# Fitting a helical minibinder to a small Streptomyces protein

The target is a small hydrophilic protein from an unclassified Streptomyces, possibly just one domain of it: MTMGDEAAQQRKESEQRLLKAEHEVLGRENDLKDALRGDDPEAITRFRERLGEARRGLRNARGALER

The starting binder has 91 residues: SKEKLKKKFKEIAEEYKKKNPKSPIFQVIVDMFLDVLEQGVDEDMSYEEVEEALDEVINDLSEFIAAKGDPKVEEDIKELKEKFLEIVKNQ

Predicted starting complex, target first:
Amino acid sequence: MTMGDEAAQQRKESEQRLLKAEHEVLGRENDLKDALRGDDPEAITRFRERLGEARRGLRNARGALER
Amino acid sequence: SKEKLKKKFKEIAEEYKKKNPKSPIFQVIVDMFLDVLEQGVDEDMSYEEVEEALDEVINDLSEFIAAKGDPKVEEDIKELKEKFLEIVKNQ
């Protein structure tokens, strides 16, 4: 494995993490919206917190690509 | 200190919840704004990053804000966003 091959693999893995983080945010946004439509306070709190965690993960994944 | 800044944001959020105590969407938005600000403190987010995150909260929930159509709730959301951003800018 060459040094160019390792850099290409690391970039591919970082892009994969970014896609997964984006999907996680979309899923948690939909969960929160469903909880709001159902007027379920415990679900609203749970998915608000999970969306915040997913957005933090997305920011971290974006930062990793910019390095 | 980060702890003092978070406490300041929490106090402001609690004051704003009293402005529309029977508006569930307002209560959720205030809590989500607070989550953004606390995260911004922990991660040393820039003013622009915080502004974008607060706008994402509003955009994500725009259909629920519009469904109630309460001008006071909409005005109070904008006012709170501006108040939080002013504090971030002046740190």

The site lies along the target's helices, where arginines and a lysine surround a few leucines. On the binder's second helix, D31 and D35 form salt bridges with target R48, M32 rests against target L32 and R48, and Q39 and E43 reach target R59. On its third helix, D60 pairs with target R55, E63 pairs with target R37, and F64 lies across target K33, L36 and R37.

All structures and binding effects here are computed, and none has been tested by experiment. Each design mutates the working design, the best binder so far, and is compared with it.

## Around target R37 and R48

E63D shortens the acid that pairs with target R37. Predicted affinity is about the same. D63 holds no steady contact, suggesting that this salt bridge contributes little. The working design keeps E63.

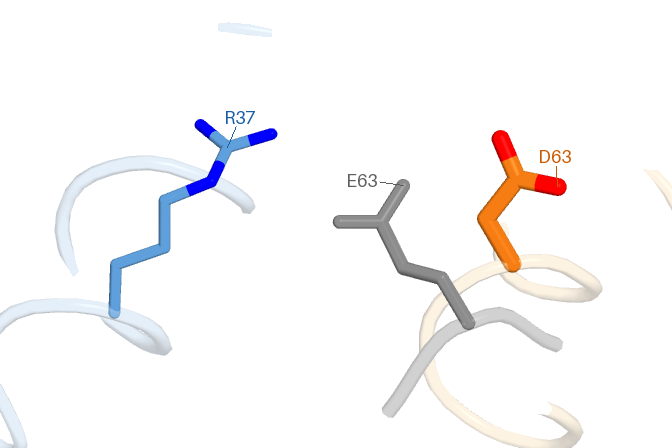
E63D beside target R37, with the old side chain in gray, the new one in orange and the target in blue. Here and below, any dashes link polar atoms that lie close in one sampled model; the discussion ignores those that don't recur across predictions.

F64Y adds a hydroxyl to the ring covering target K33, L36 and R37. The design comes out behind in the prediction, and the model cannot place it reliably. Leucine and the carbon stems of lysine and arginine make an oily surface that may suit a hydroxyl poorly.

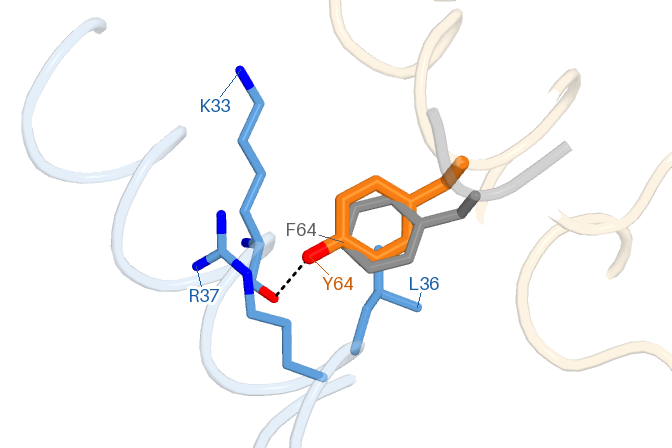
F64Y with target K33, L36 and R37.

M32N+F64L+D76N changes the methionine against target L32 and R48, that same ring, and a fourth-helix acid with no steady contact. It is less likely to bind, by the model, and its placement is uncertain. Reduced hydrophobic contact is a plausible cause, though no single mutation can be blamed.

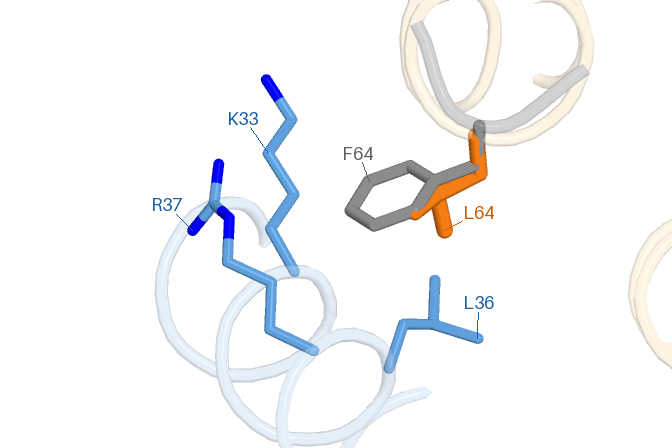
F64L, laid onto the earlier design's pose, with target K33, L36 and R37.

D31F+M32A+E63D alters the acids paired with target R48 and R37 and trims the methionine beside target L32. Predicted affinity falls, with no dependable pose. Since E63D was neutral alone, suspicion rests on the second-helix mutations.

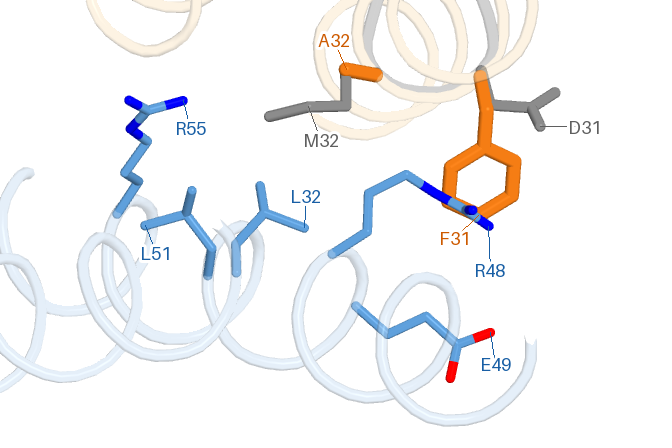
M32A and D31F, laid onto the earlier design's pose, with target L32, R48, E49, L51 and R55.

E56Q neutralizes a third-helix acid that has no steady partner. The prediction is essentially unchanged. Q56 only grazes target R55, while at target R59 a salt bridge from binder E49 appears and the hydrogen bond from binder Q39 goes. The mutation is not kept.

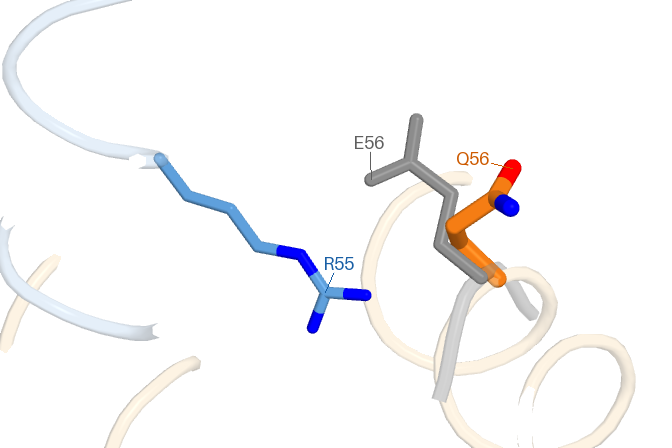
E56Q near target R55.

F64H puts a smaller, more polar ring over target K33, L36 and R37. It scores below the working design in the prediction, without a trustworthy pose. Together with tyrosine, this suggests that being aromatic is not enough here.

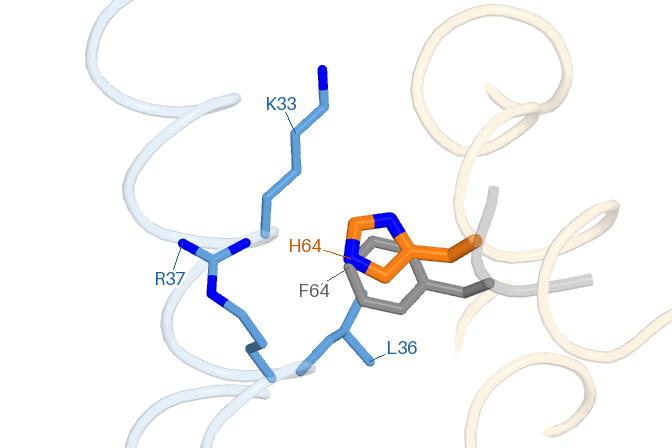
F64H with target K33, L36 and R37.

## The second helix and the target's arginines

M32E puts an acid in place of the methionine touching target L32 and R48. Predicted affinity rises, and M32E joins the working design.

The binder shifts, and E32 forms a salt bridge with target R55. Binder V28 now meets target L32, P24 meets target I44, and K17 comes near the like charge of target R48. D35 loses its bridge to R48, D31 keeps its bridge but lies less snugly, and Q39 loses its hydrogen bond to target R59. The new charge pair probably favors this seating, in which valine takes over the methionine's leucine contact.

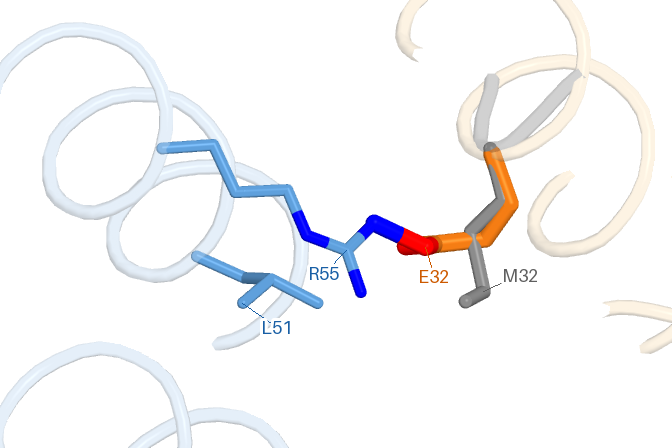
M32E with target L51 and R55, the old binder laid onto the new pose.

Q39M replaces a glutamine that now just brushes target R62. The model finds little difference. Methionine touches R62 just as lightly, so the position looks peripheral, and Q39 stays.

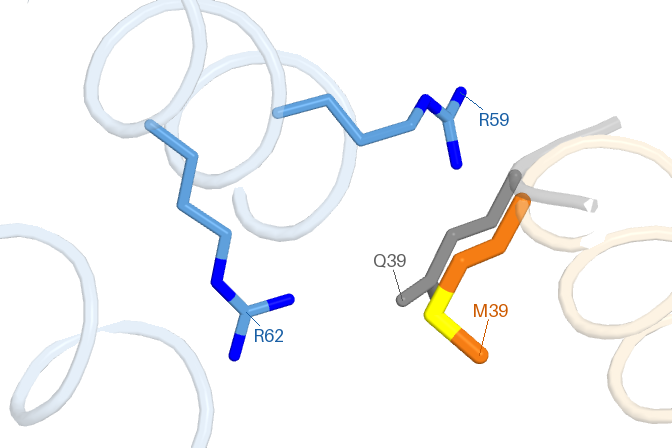
Q39M near target R59 and R62.

## The patch around target L36

F64E swaps the ring on target K33, L36 and R37 for an acid. Predicted affinity falls sharply. E64 does form a salt bridge with R37 and still touches L36, while binder L61 closes on K33 and binder E43 pairs with target R62. These gains apparently cannot replace a broad nonpolar ring, even between positive residues.

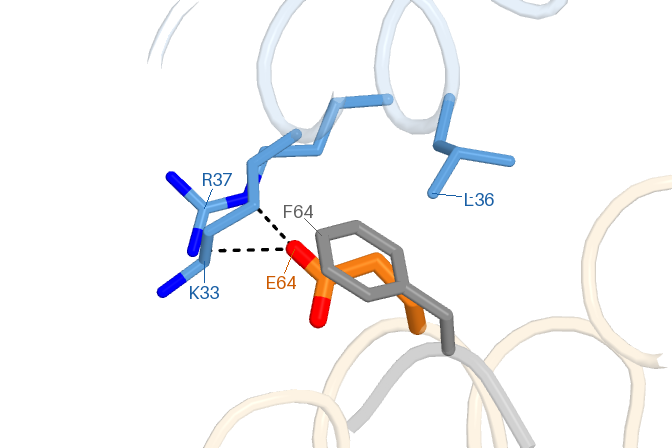
F64E with target K33, L36 and R37.

L61Q changes a third-helix leucine in slight contact with target K33 and L36. It comes out far behind in the prediction. Glutamine makes the same faint contacts, so these do not explain the loss. The leucine may support the binder's own fold.

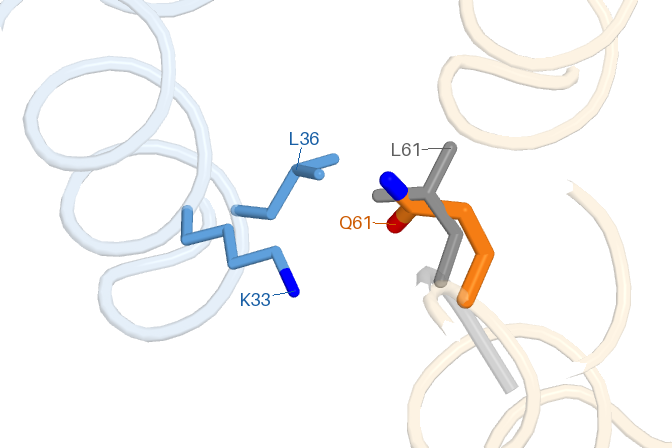
L61Q near target K33 and L36.

I25E places a charge where the second helix skims target L36. By the model, this design is less likely to bind. The contact remains light, but an acid may be costly to shelter beside a leucine.

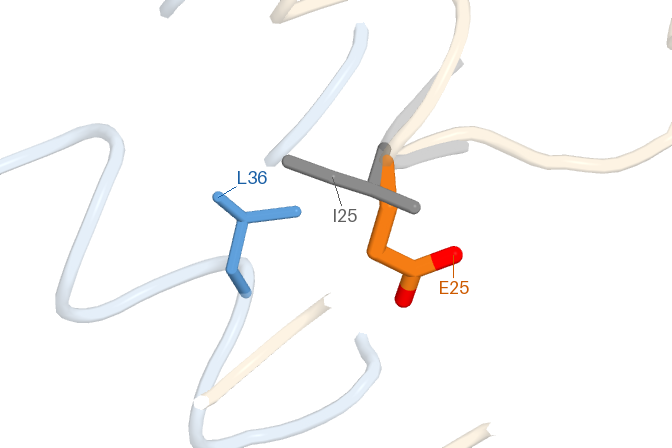
I25E near target L36.

## Facing target R48 and R55

D31N+D42E+E43Q changes the acid paired with target R48, along with acids at the fringes of target R59 and R62, respectively. Predicted affinity drops steeply, and no reliable pose emerges. Of the original contacts, the R48 salt bridge looks the most important, but the mutations are confounded.

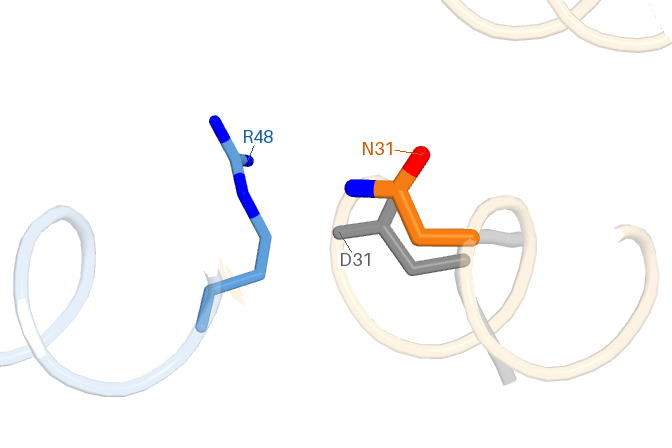
D31N, from the combined design, beside target R48.

D31N alone removes the charge facing target R48 while keeping nearly the same shape. It scores far below the working design in the prediction, again with uncertain placement. This mutation is enough to cause a large loss, which points to the charge pair as an anchor.

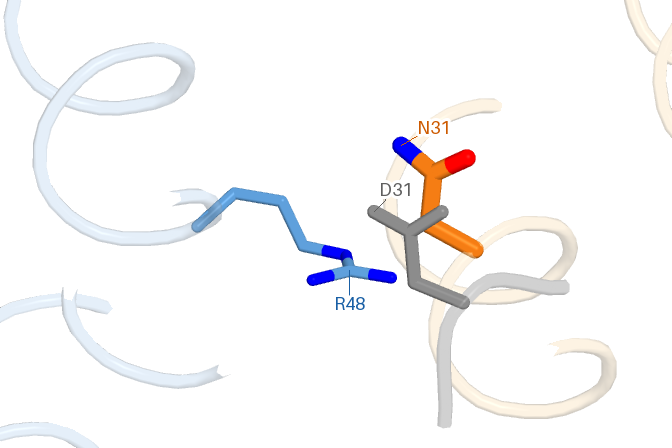
D31N as a single mutation beside target R48.

E32Y exchanges the acid paired with target R55 for an aromatic ring. The model rates it much less likely to bind. Tyrosine lies against target L51 and R55 and hydrogen bonds to the arginine, but the binder shifts: P24 leaves target I44, and V28 leaves target L32 and R48. Good local contacts seem not to repay the lost salt bridge and seating.

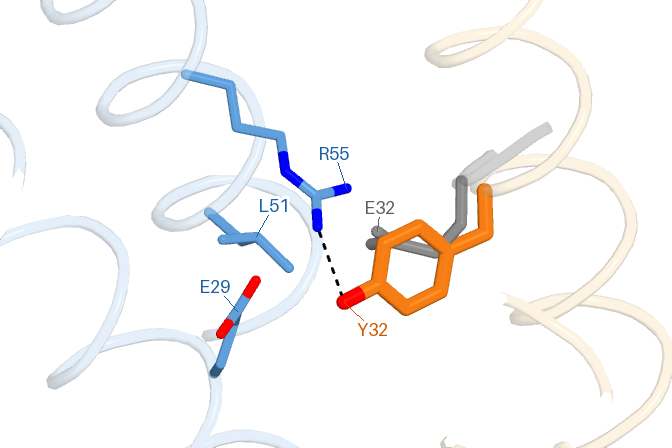
E32Y with target E29, L51 and R55.

D35H replaces an acid that now rests on target R55 and forms salt bridges with both R55 and R59. It comes out ahead in the prediction and is carried forward.

H35 still lies against R55, though those bridges are gone, as is one from binder E38 to R59. Elsewhere, binder I25 and V28 settle onto target L36, and Q27 onto target R48. Closer packing may explain the gain, although V28 also reached L36 in the F64E and L61Q designs, so that contact alone is insufficient.

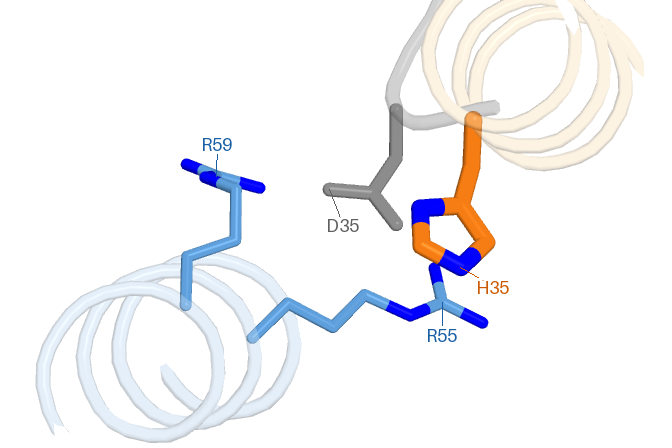
D35H with target R55 and R59.

Q39M returns in this new background, where the glutamine has no steady contact. Predicted affinity holds level. Methionine finds no partner either, and Q39 is retained.

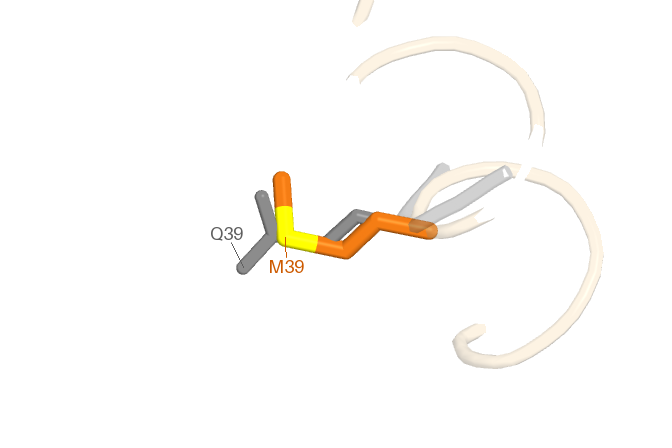
Q39M, with no target residue close enough to be drawn.

## The start of the second helix and its surroundings

I25F+Q27E+D31S changes the isoleucine on target L36, the glutamine against target R48, and the acid paired with that arginine. The design falls far behind in the prediction, and its pose is unresolved. Losing the charge of D31 could suffice, as D31N suggests, so the other mutations cannot be judged separately.

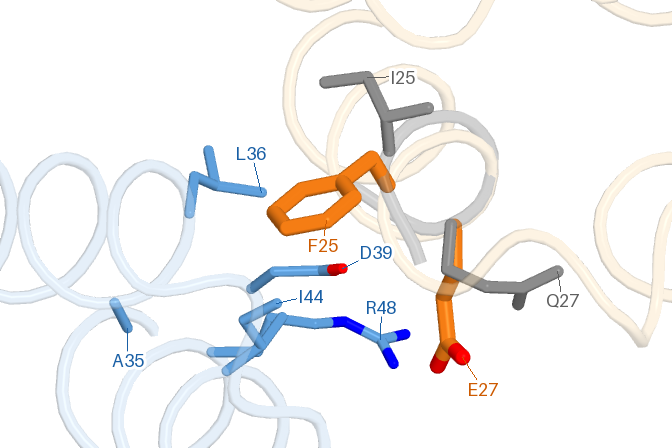
I25F and Q27E, laid onto the earlier design's pose, with target A35, L36, D39, I44 and R48.

K17E+P24Q+N59D changes the first-helix lysine near target R48, the proline on target I44, and a third-helix asparagine with no steady contact. Predicted affinity rises, and all three enter the working design.

E17 turns a likely repulsion into a salt bridge with R48, to which binder Q27 now hydrogen bonds. Q24 lies against target P41 and I44, hydrogen bonding to the P41 backbone and to target T45. Binder D59 has no steady partner. The contacts suggest that K17E and P24Q help, but neither is tested alone.

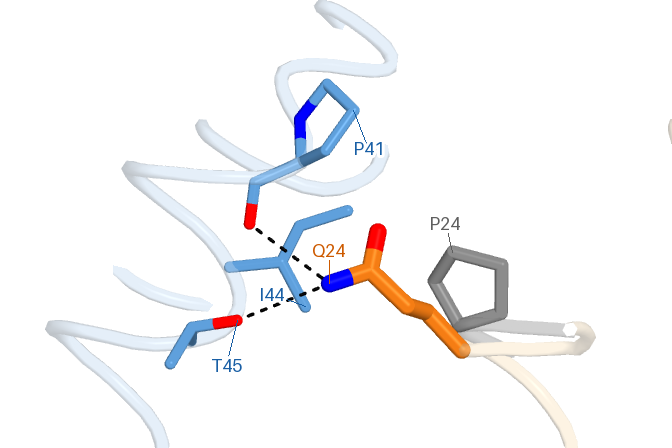
P24Q with target P41, I44 and T45.

## Beside target K33

D60N neutralizes a third-helix acid that, in the current pose, pairs with target K33. It scores about level with the working design in the prediction. N60 hydrogen bonds to the same lysine, apparently an adequate substitute, and the working design keeps D60.

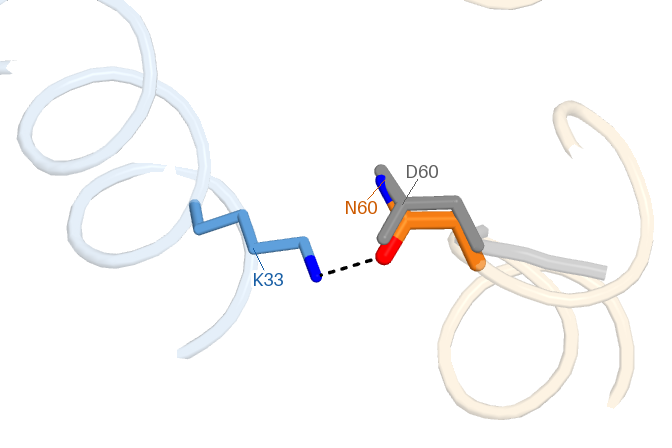
D60N beside target K33.

## What this target wants

The best design overall carries K17E+P24Q+M32E+D35H+N59D: SKEKLKKKFKEIAEEYEKKNPKSQIFQVIVDEFLHVLEQGVDEDMSYEEVEEALDEVIDDLSEFIAAKGDPKVEEDIKELKEKFLEIVKNQ

It comes out far ahead of the starting binder in the prediction, and its interface is modeled with confidence.

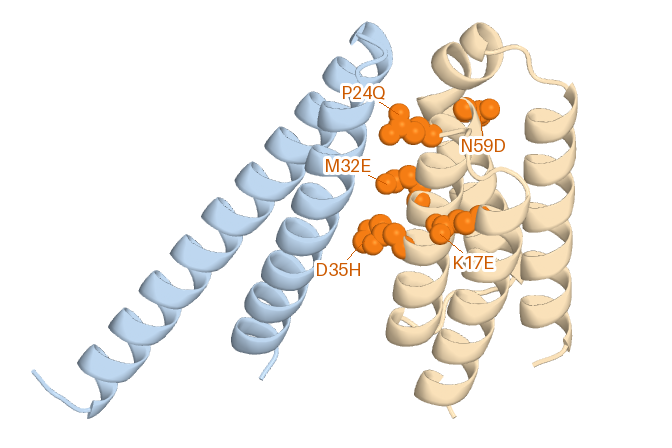
The whole final complex, with the target in pale blue, the binder in pale orange and the side chains that differ from the start as orange spheres.

The predictions favor well-placed acids flanking a nonpolar patch. Binder D31 facing target R48 and E32 facing target R55 have the clearest support, and E17 also pairs with R48. Over target K33, L36 and R37, phenylalanine at binder position 64 beats every replacement tried. Binder I25 and L61 are best left hydrophobic, and V28 covers target L32 and L36.

Around this center, the favored design has histidine at position 35 against target R55, glutamines at 24 and 27 for hydrogen bonds, and K68 paired with target D39. Binder positions 39, 56, 60 and 63 tolerate the changes tried.

The predictions argue against removing the charge at binder position 31 or 32, making the side chains around target L36 more polar, or assuming that every salt bridge helps. F64E gains one and falls far behind in the model, while D35H gives up its own and comes out ahead.